# Side-chain requirements of a minibinder against a CheW-like protein

The site on the CheW-like domain-containing protein of Heyndrickxia poses a problem of mixed chemistry. Aromatic and aliphatic side chains lie among loops bearing charges and amides, so a binder must cover nonpolar surface without stranding the polar groups beside it.

Target sequence: MKSNYVIFRVGDNDFGIEIQYVISIEKVTEITCLPQMPDYIKGITNLRGQMKGVIDAATLLFNQSIEIDESTRFLLLDIHQSDIALMVSKTNEILSIDEEEIKPIDSINATSEIFKGVALIDNRMISILNIEKLLSTLDALETVSAVHLG

Starting minibinder, 92 residues: SKKLKQRNLKIFMYFVQGIREVLVEMAREVLKEEKGDEGYEERKKIVKKNLKLNERQYKKLIKQVEKSGSVSEEELQELKNNRRELKELIKQ

Folding the sequences together gives this model.
């Protein structure tokens, strides 16, 4: 069974999320920082008249920060109408990945559902991420919703 | 918050350790191949590149864990041992 994945880079690592979770890939727009927010909330941005909560993927995954440059992109997410723009270092292509090509991470305990597995595609090692689980584990969906309402 | 930074660090730890498990398995598979098999040199190069990346991530993870005190001494020692094993595997 093949599924389509949006491939993106955070730091030196390639990740994939299922295309159904991505509305669009946008160039970075001005981010208004919000005080008193979790470190992974970079701030808010206006994308074509709609306010989005900007989440720094490097903070989520590596407890680090992305340096914004010409390659930086927003992945506009479609997860329970959460109004999230996931900031990533770079986006590449959409790849069709066979489920059999995903090597599961079976021996990771606890929150292993965050990482579905790893695929080796075109000489690239791609980590397949369950983005919905990652965001729910961090209460990010609720936090962004609160900013939107306020 | 302090609790949220600790959770982010746990996710980082799970990622780094999960990738190690996959890389070790991939390295074992390459070691079973023979020099001259189709694609062998490319697969060996890719595995070695990613082992080096994973070792660097362990270095960063260990530094953050030591600074925050977020894991037990046993867990910290396990991270250090896993990094050491990666270094040995890279030399092969």
């Amino acid at each position: 069974m093949k599924s389509n994945y949006v491939i993106f880079r955070v730091g030196d690592n390639d990740f994939g999320i299922e295309i159904q979770y991505v509305i669009s890939i946008e160039k970075v727009t001005e981010i208004t920082c919000l005080p008193q927010m979790p470190d992974y909330i970079k701030g808010i941005t206006n994308l074509r008249g709609q306010m989005k909560g900007v989440i720094d993927a490097a903070t989520l995954l590596f407890n680090q920060s992305i340096e914004i440059d010409e390659s930086t992109r927003f992945l506009l997410l479609d997860i329970h109408q959460s109004d999230i723009a996931l900031m990533v270092s770079k986006t590449n292509e959409i790849l069709s990945i066979d489920e059999e090509e995903i090597k599961p991470i079976d021996s990771i305990n606890a929150t292993s559902e965050i990482f579905k597995g790893v695929a080796l595609i075109d000489n690239r090692m791609i980590s397949i991420l369950n983005i919905e689980k990652l965001l729910s584990t961090l209460d990010a969906l609720e936090t962004v919703s609160a900013v939107h309402l306020g | 918050s302090k609790k949220l930074k600790q959770r982010n660090l746990k996710i980082f730890m799970y990622f780094v350790q999960g990738i190690r498990e996959v890389l070790v398995e991939m390295a074992r598979e390459v070691l079973k191949e023979e020099k001259g098999d189709e694609g062998y040199e490319e697969r060996k190069k890719i595995v070695k590149k990613n082992l080096k990346l994973n070792e660097r991530q362990y270095k960063k993870l260990i530094k953050q864990v030591e600074k925050s005190g977020s894991v037990s001494e046993e867990e910290l020692q396990e991270l250090k041992n896993n990094r050491r094993e990666l270094k040995e595997l890279i030399k092969q």

Binder helix 1 runs from target P38 and Y40 across F62 and F115 to V118 and M125, while helix 2 meets target D12, N13, N63 and N123. Each variant is made from the best design so far, called the baseline. All structures and effects come from computed models and their scores, not from experiment.

## 1. F12->W, V22->Y and L53->K

With F12->W, V22->Y and L53->K, predicted binding is essentially unchanged, and the baseline stays. In helix 1, W12 keeps the contact with target F62, and Y22 reaches beyond target V118 to K103 and M125. In helix 2, K53 adds a hydrogen bond to the backbone of target D12, but binder Q64 loses its bonds to target F62 and N63. Gains and losses may cancel.

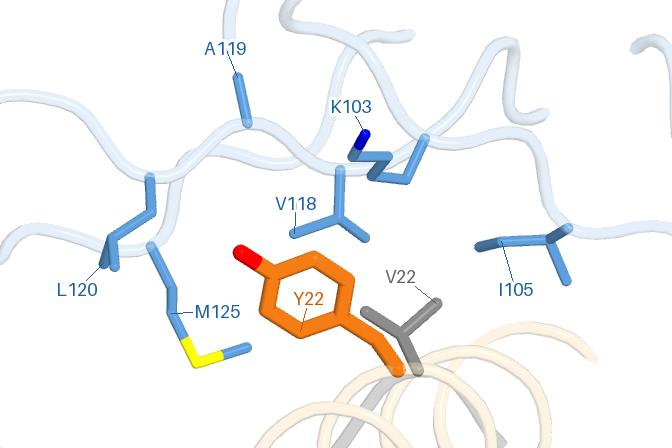
V22->Y, with the old side chain in gray, the new one in orange, and target residues including K103, V118 and M125 in blue. Throughout, dashed lines are the polar contacts of just the one model drawn; the text follows the consensus of the predictions, so the two can differ.

## 2. F12->W, Y14->M and I46->E

The combination of F12->W, Y14->M and I46->E scores far below the baseline and is dropped. The original residues touch target F62, T111 and N123, respectively. The variant cannot be placed reliably on the target, so there are no new contacts to explain the loss or assign it to one mutation.

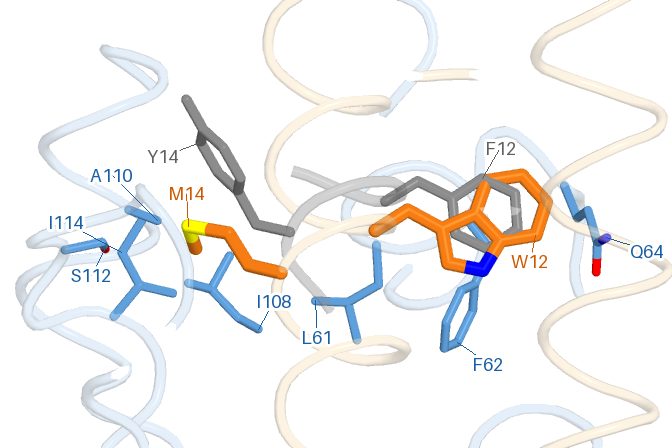
Y14->M and F12->W, with target L61, F62, S112 and I114.

## 3. G18->L

G18->L is predicted to weaken binding, and glycine stays. This helix 1 position initially just grazes target I105, whereas leucine rests on I105 and F115. Binder N8 and Y14 gain contacts, but binder I11 leaves target L134 and binder E42 leaves target N123. The added bulk may shift the binder more than it fills a gap.

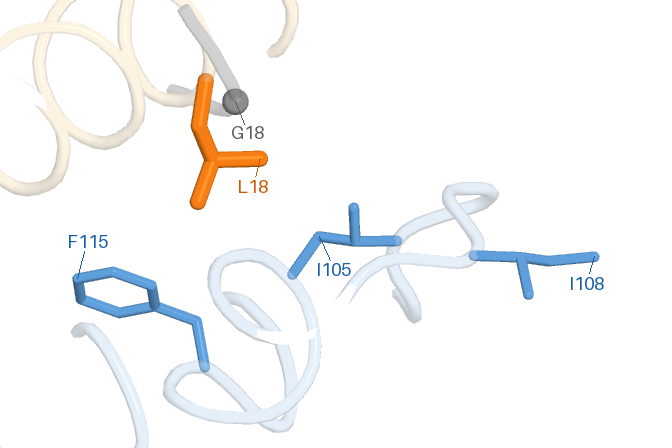
G18->L, with target I105, I108 and F115.

## 4. L4->S

L4->S scores far above the baseline and is carried forward. Near the start of helix 1, serine lies against target P38 and Y40, as leucine does. The differences arise nearby: binder K3 forms a salt bridge with target D139, and binder N8 a hydrogen bond with target N63, although binder I11 and E42 give up some contacts. A small polar residue plausibly lets this end of the helix settle closer to its polar partners.

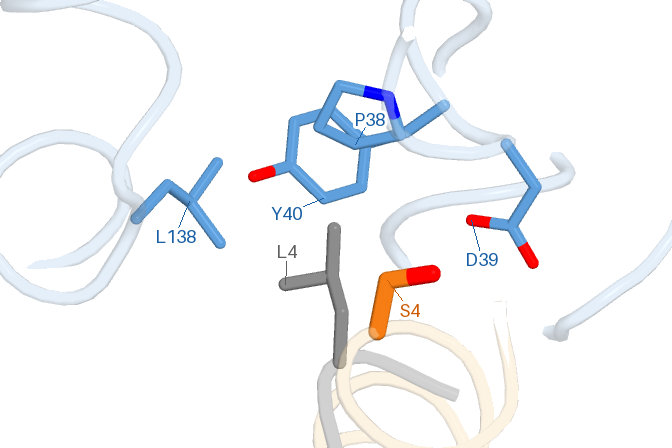
L4->S, with target P38, D39, Y40 and L138.

## 5. Q57->N

Predicted binding is improved by Q57->N, which joins the baseline. Both amides hydrogen-bond from helix 2 to target N13, but asparagine is a methylene shorter. Elsewhere, binder N8 gains a bond to the backbone of target T59, and binder V22 and I46 reach target M125 and L120, respectively. The shorter link may allow a closer fit with less flexibility to lose.

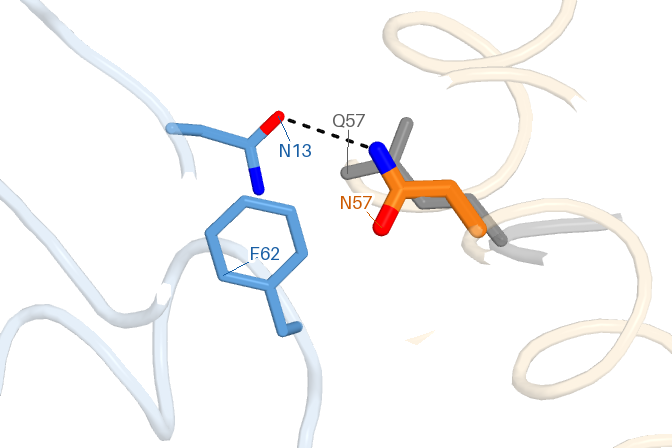
Q57->N, with target N13 and F62.

## 6. F15->Y

F15->Y scores about level with the baseline and is not adopted. Either ring projects from helix 1 among target N13, F15, F62 and F115, and tyrosine adds a hydrogen bond to N13. That bond may only repay the cost of removing the hydroxyl from water.

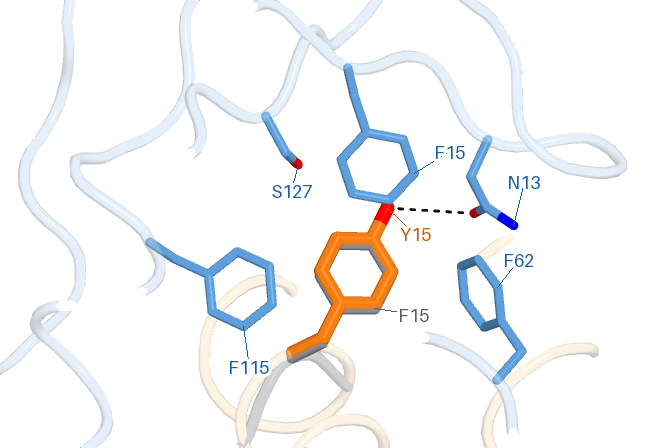
Binder F15->Y, with target N13, F15, F62 and F115.

## 7. F15->L, G18->V and L53->M

Together, F15->L, G18->V and L53->M are predicted to weaken binding greatly, and none is kept. Binder L15 still meets the target phenylalanines but no longer reaches N13. Binder V18 presses on target I105, which glycine only brushes, and binder M53 extends from target D12 to N13. Lost aromatic packing and crowding at position 18 are plausible causes, the latter consistent with G18->L, but their shares cannot be separated.

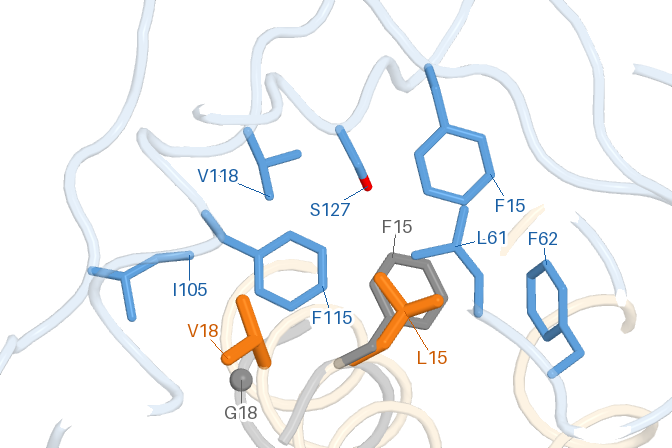
Binder F15->L and G18->V, with target F15, F62, I105 and F115.

## 8. V22->I, M26->E and N50->F

The variant carrying V22->I, M26->E and N50->F scores above the baseline and replaces it. In helix 1, I22 keeps target V118 and trades M125 for K103. Binder E26 lies against target L120 and forms a salt bridge with K103, both of which methionine scarcely reaches. In helix 2, F50 spreads over target L120, N123, R124 and M125, where asparagine meets only M125. Charge pairing and broader nonpolar burial may both contribute, though no mutation is tested alone.

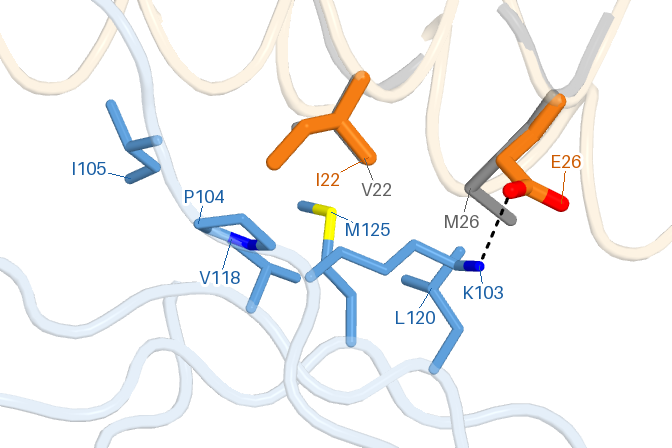
V22->I and M26->E, with target K103, V118, L120 and M125.

## 9. S4->T, N8->D and R56->I

Predicted binding is reduced by S4->T, N8->D and R56->I, so the baseline stands. Binder S4, which by now also hydrogen-bonds to target D39, gives way to a threonine that hardly meets target P38 and Y40. Binder D8 stays against target N63 but loses asparagine's hydrogen bonds to target D39, N63 and the T59 backbone. Aspartate has no side-chain donor and may repel D39, a reasonable but unisolated cause. Binder I56 gives up only a marginal contact with target D12.

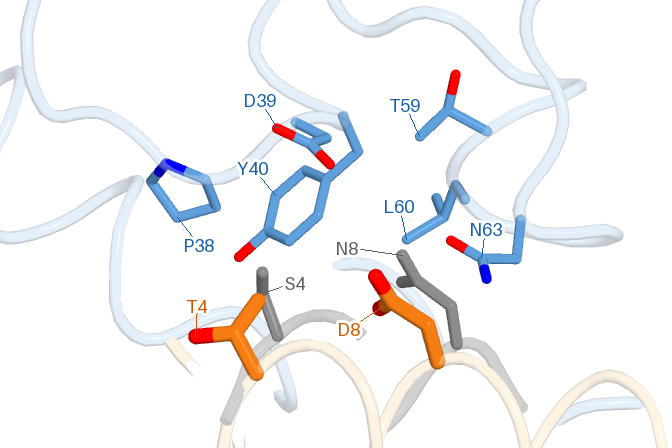
N8->D and S4->T, with target P38, D39, Y40, T59 and N63.

## 10. K49->N

K49->N leaves predicted binding about the same and is not retained. Lysine in helix 2 hydrogen-bonds to the backbone of target N123, while the shorter asparagine finds no lasting partner. The bond appears to be worth little, perhaps because water substitutes readily.

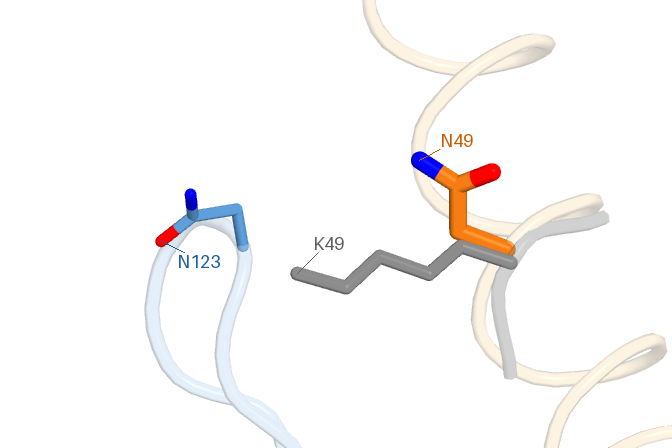
K49->N, with target N123.

## 11. L53->V

L53->V scores on a par with the baseline, which keeps leucine. The longer side chain spans target D12, N13 and M125, and valine reaches only M125. Nonpolar contact with the two polar residues therefore seems dispensable.

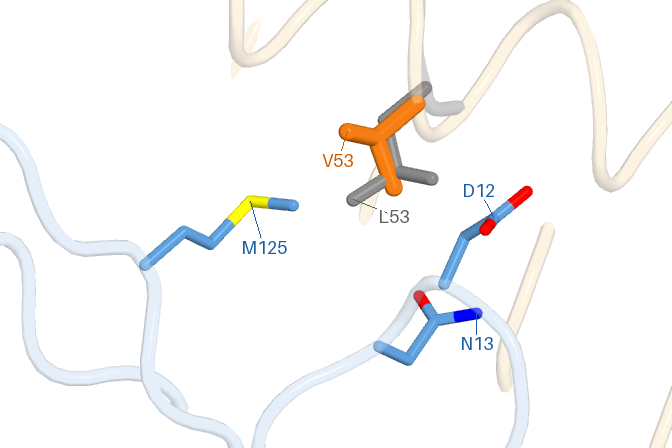
L53->V, with target D12, N13 and M125.

## 12. F50->W

After F50->W, predicted binding is effectively unchanged, and phenylalanine remains. Tryptophan covers the same target residues, L120, N123, R124 and M125, and adds a hydrogen bond to the N123 backbone. The smaller ring may already supply most of the useful burial.

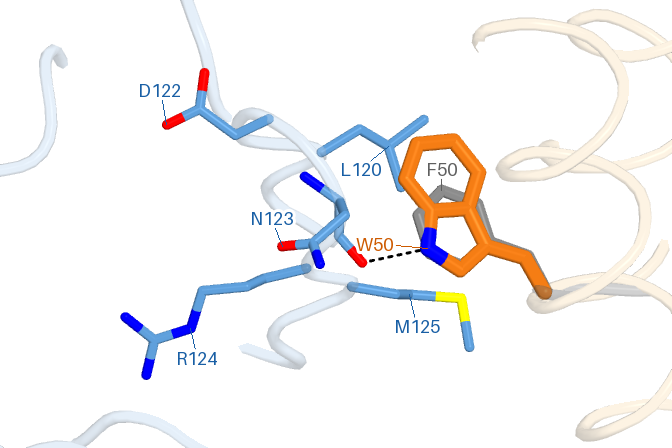
F50->W, with target L120, N123, R124 and M125.

## 13. R56->M

R56->M makes no appreciable difference to predicted binding and is set aside. The arginine forms a salt bridge with target D12 in the starting design but only skims it in this baseline, and methionine makes no persistent contact. The bridge from binder K3 to target D139 also disappears, suggesting that it is not essential.

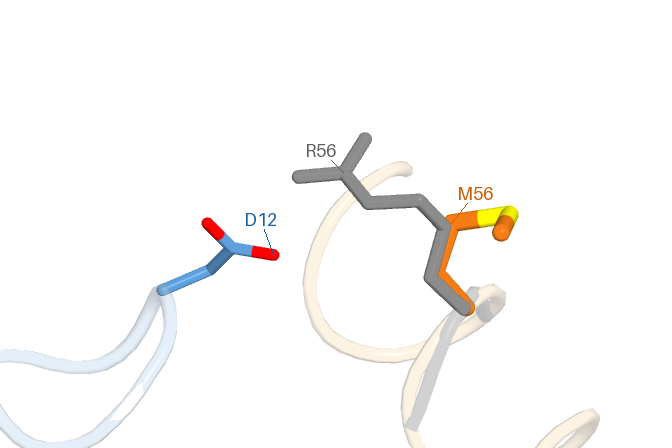
R56->M, with target D12.

## 14. Y14->T

Y14->T scores much like the baseline, so tyrosine is retained. From helix 1, tyrosine touches target S112, whereas threonine meets T111, S112 and F115. The position apparently does not need a ring, and the wider contact brings no evident gain.

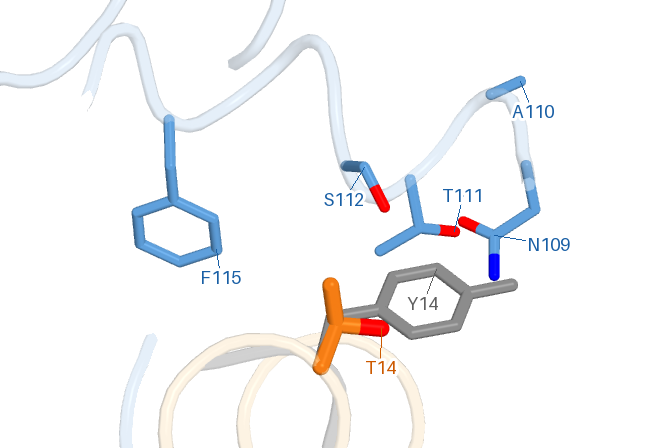
Y14->T, with target T111, S112 and F115.

## 15. I11->V, F12->I and Y14->R

Predicted binding is sharply reduced by I11->V, F12->I and Y14->R, and the variant is discarded. Binder V11 keeps target F115 but loses L61 and I114. Binder I12 touches target L61 and N63 as well as F62, though without an aromatic ring, and binder R14 makes only glancing contact with target S112 and F115. Poorer packing at the hydrophobic centre is a likely explanation, but no single mutation can be blamed.

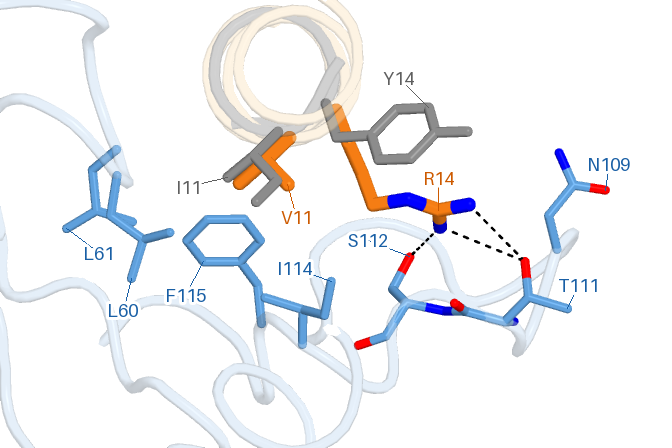
Y14->R and I11->V, with target L61, S112, I114 and F115.

## The final design and the preferences of the site

The best design is variant 8, which carries L4->S, V22->I, M26->E, N50->F and Q57->N. It scores far above the starting design, and its interface is modelled with confidence.

Final sequence: SKKSKQRNLKIFMYFVQGIREILVEEAREVLKEEKGDEGYEERKKIVKKFLKLNERNYKKLIKQVEKSGSVSEEELQELKNNRRELKELIKQ

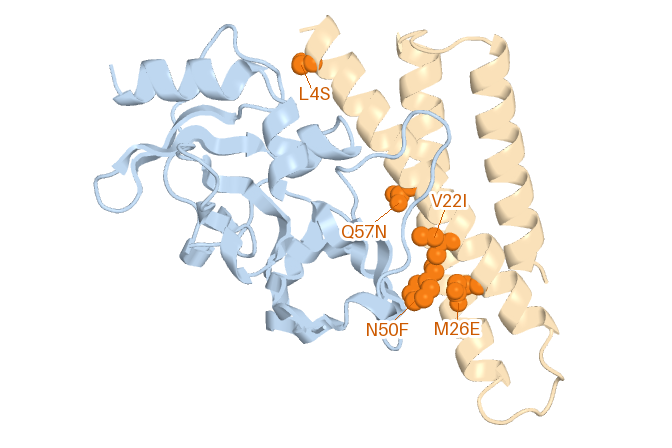
The final complex, with the target in pale blue, the binder in pale orange and the side chains that differ from the start as orange spheres.

The predictions favor a hydrophobic centre on helix 1, with binder I11, F12 and F15 against target L61, F62, I114 and F115, and binder I19 and L23 continuing onto target M125. Position 15 accepts phenylalanine or tyrosine. Near the start of this helix, they favor a small serine at binder position 4 and an asparagine at 8 that can donate hydrogen bonds around target D39, T59 and N63.

At the other end, the favored combination is isoleucine at binder position 22, glutamate at 26 facing target K103, and an aromatic ring at 50 over target L120 and M125. Binder position 57 does better with the shorter amide opposite target N13. Binder positions 14, 49, 53 and 56 tolerate the single substitutions tried, and an extra hydrogen bond does not by itself ensure better predicted binding.

The predictions argue against bulk at binder position 18. Less certainly, because the evidence comes from combined mutations, they also disfavor a carboxylate at 8, a shorter side chain at 11, and loss of the rings at 12 and 15.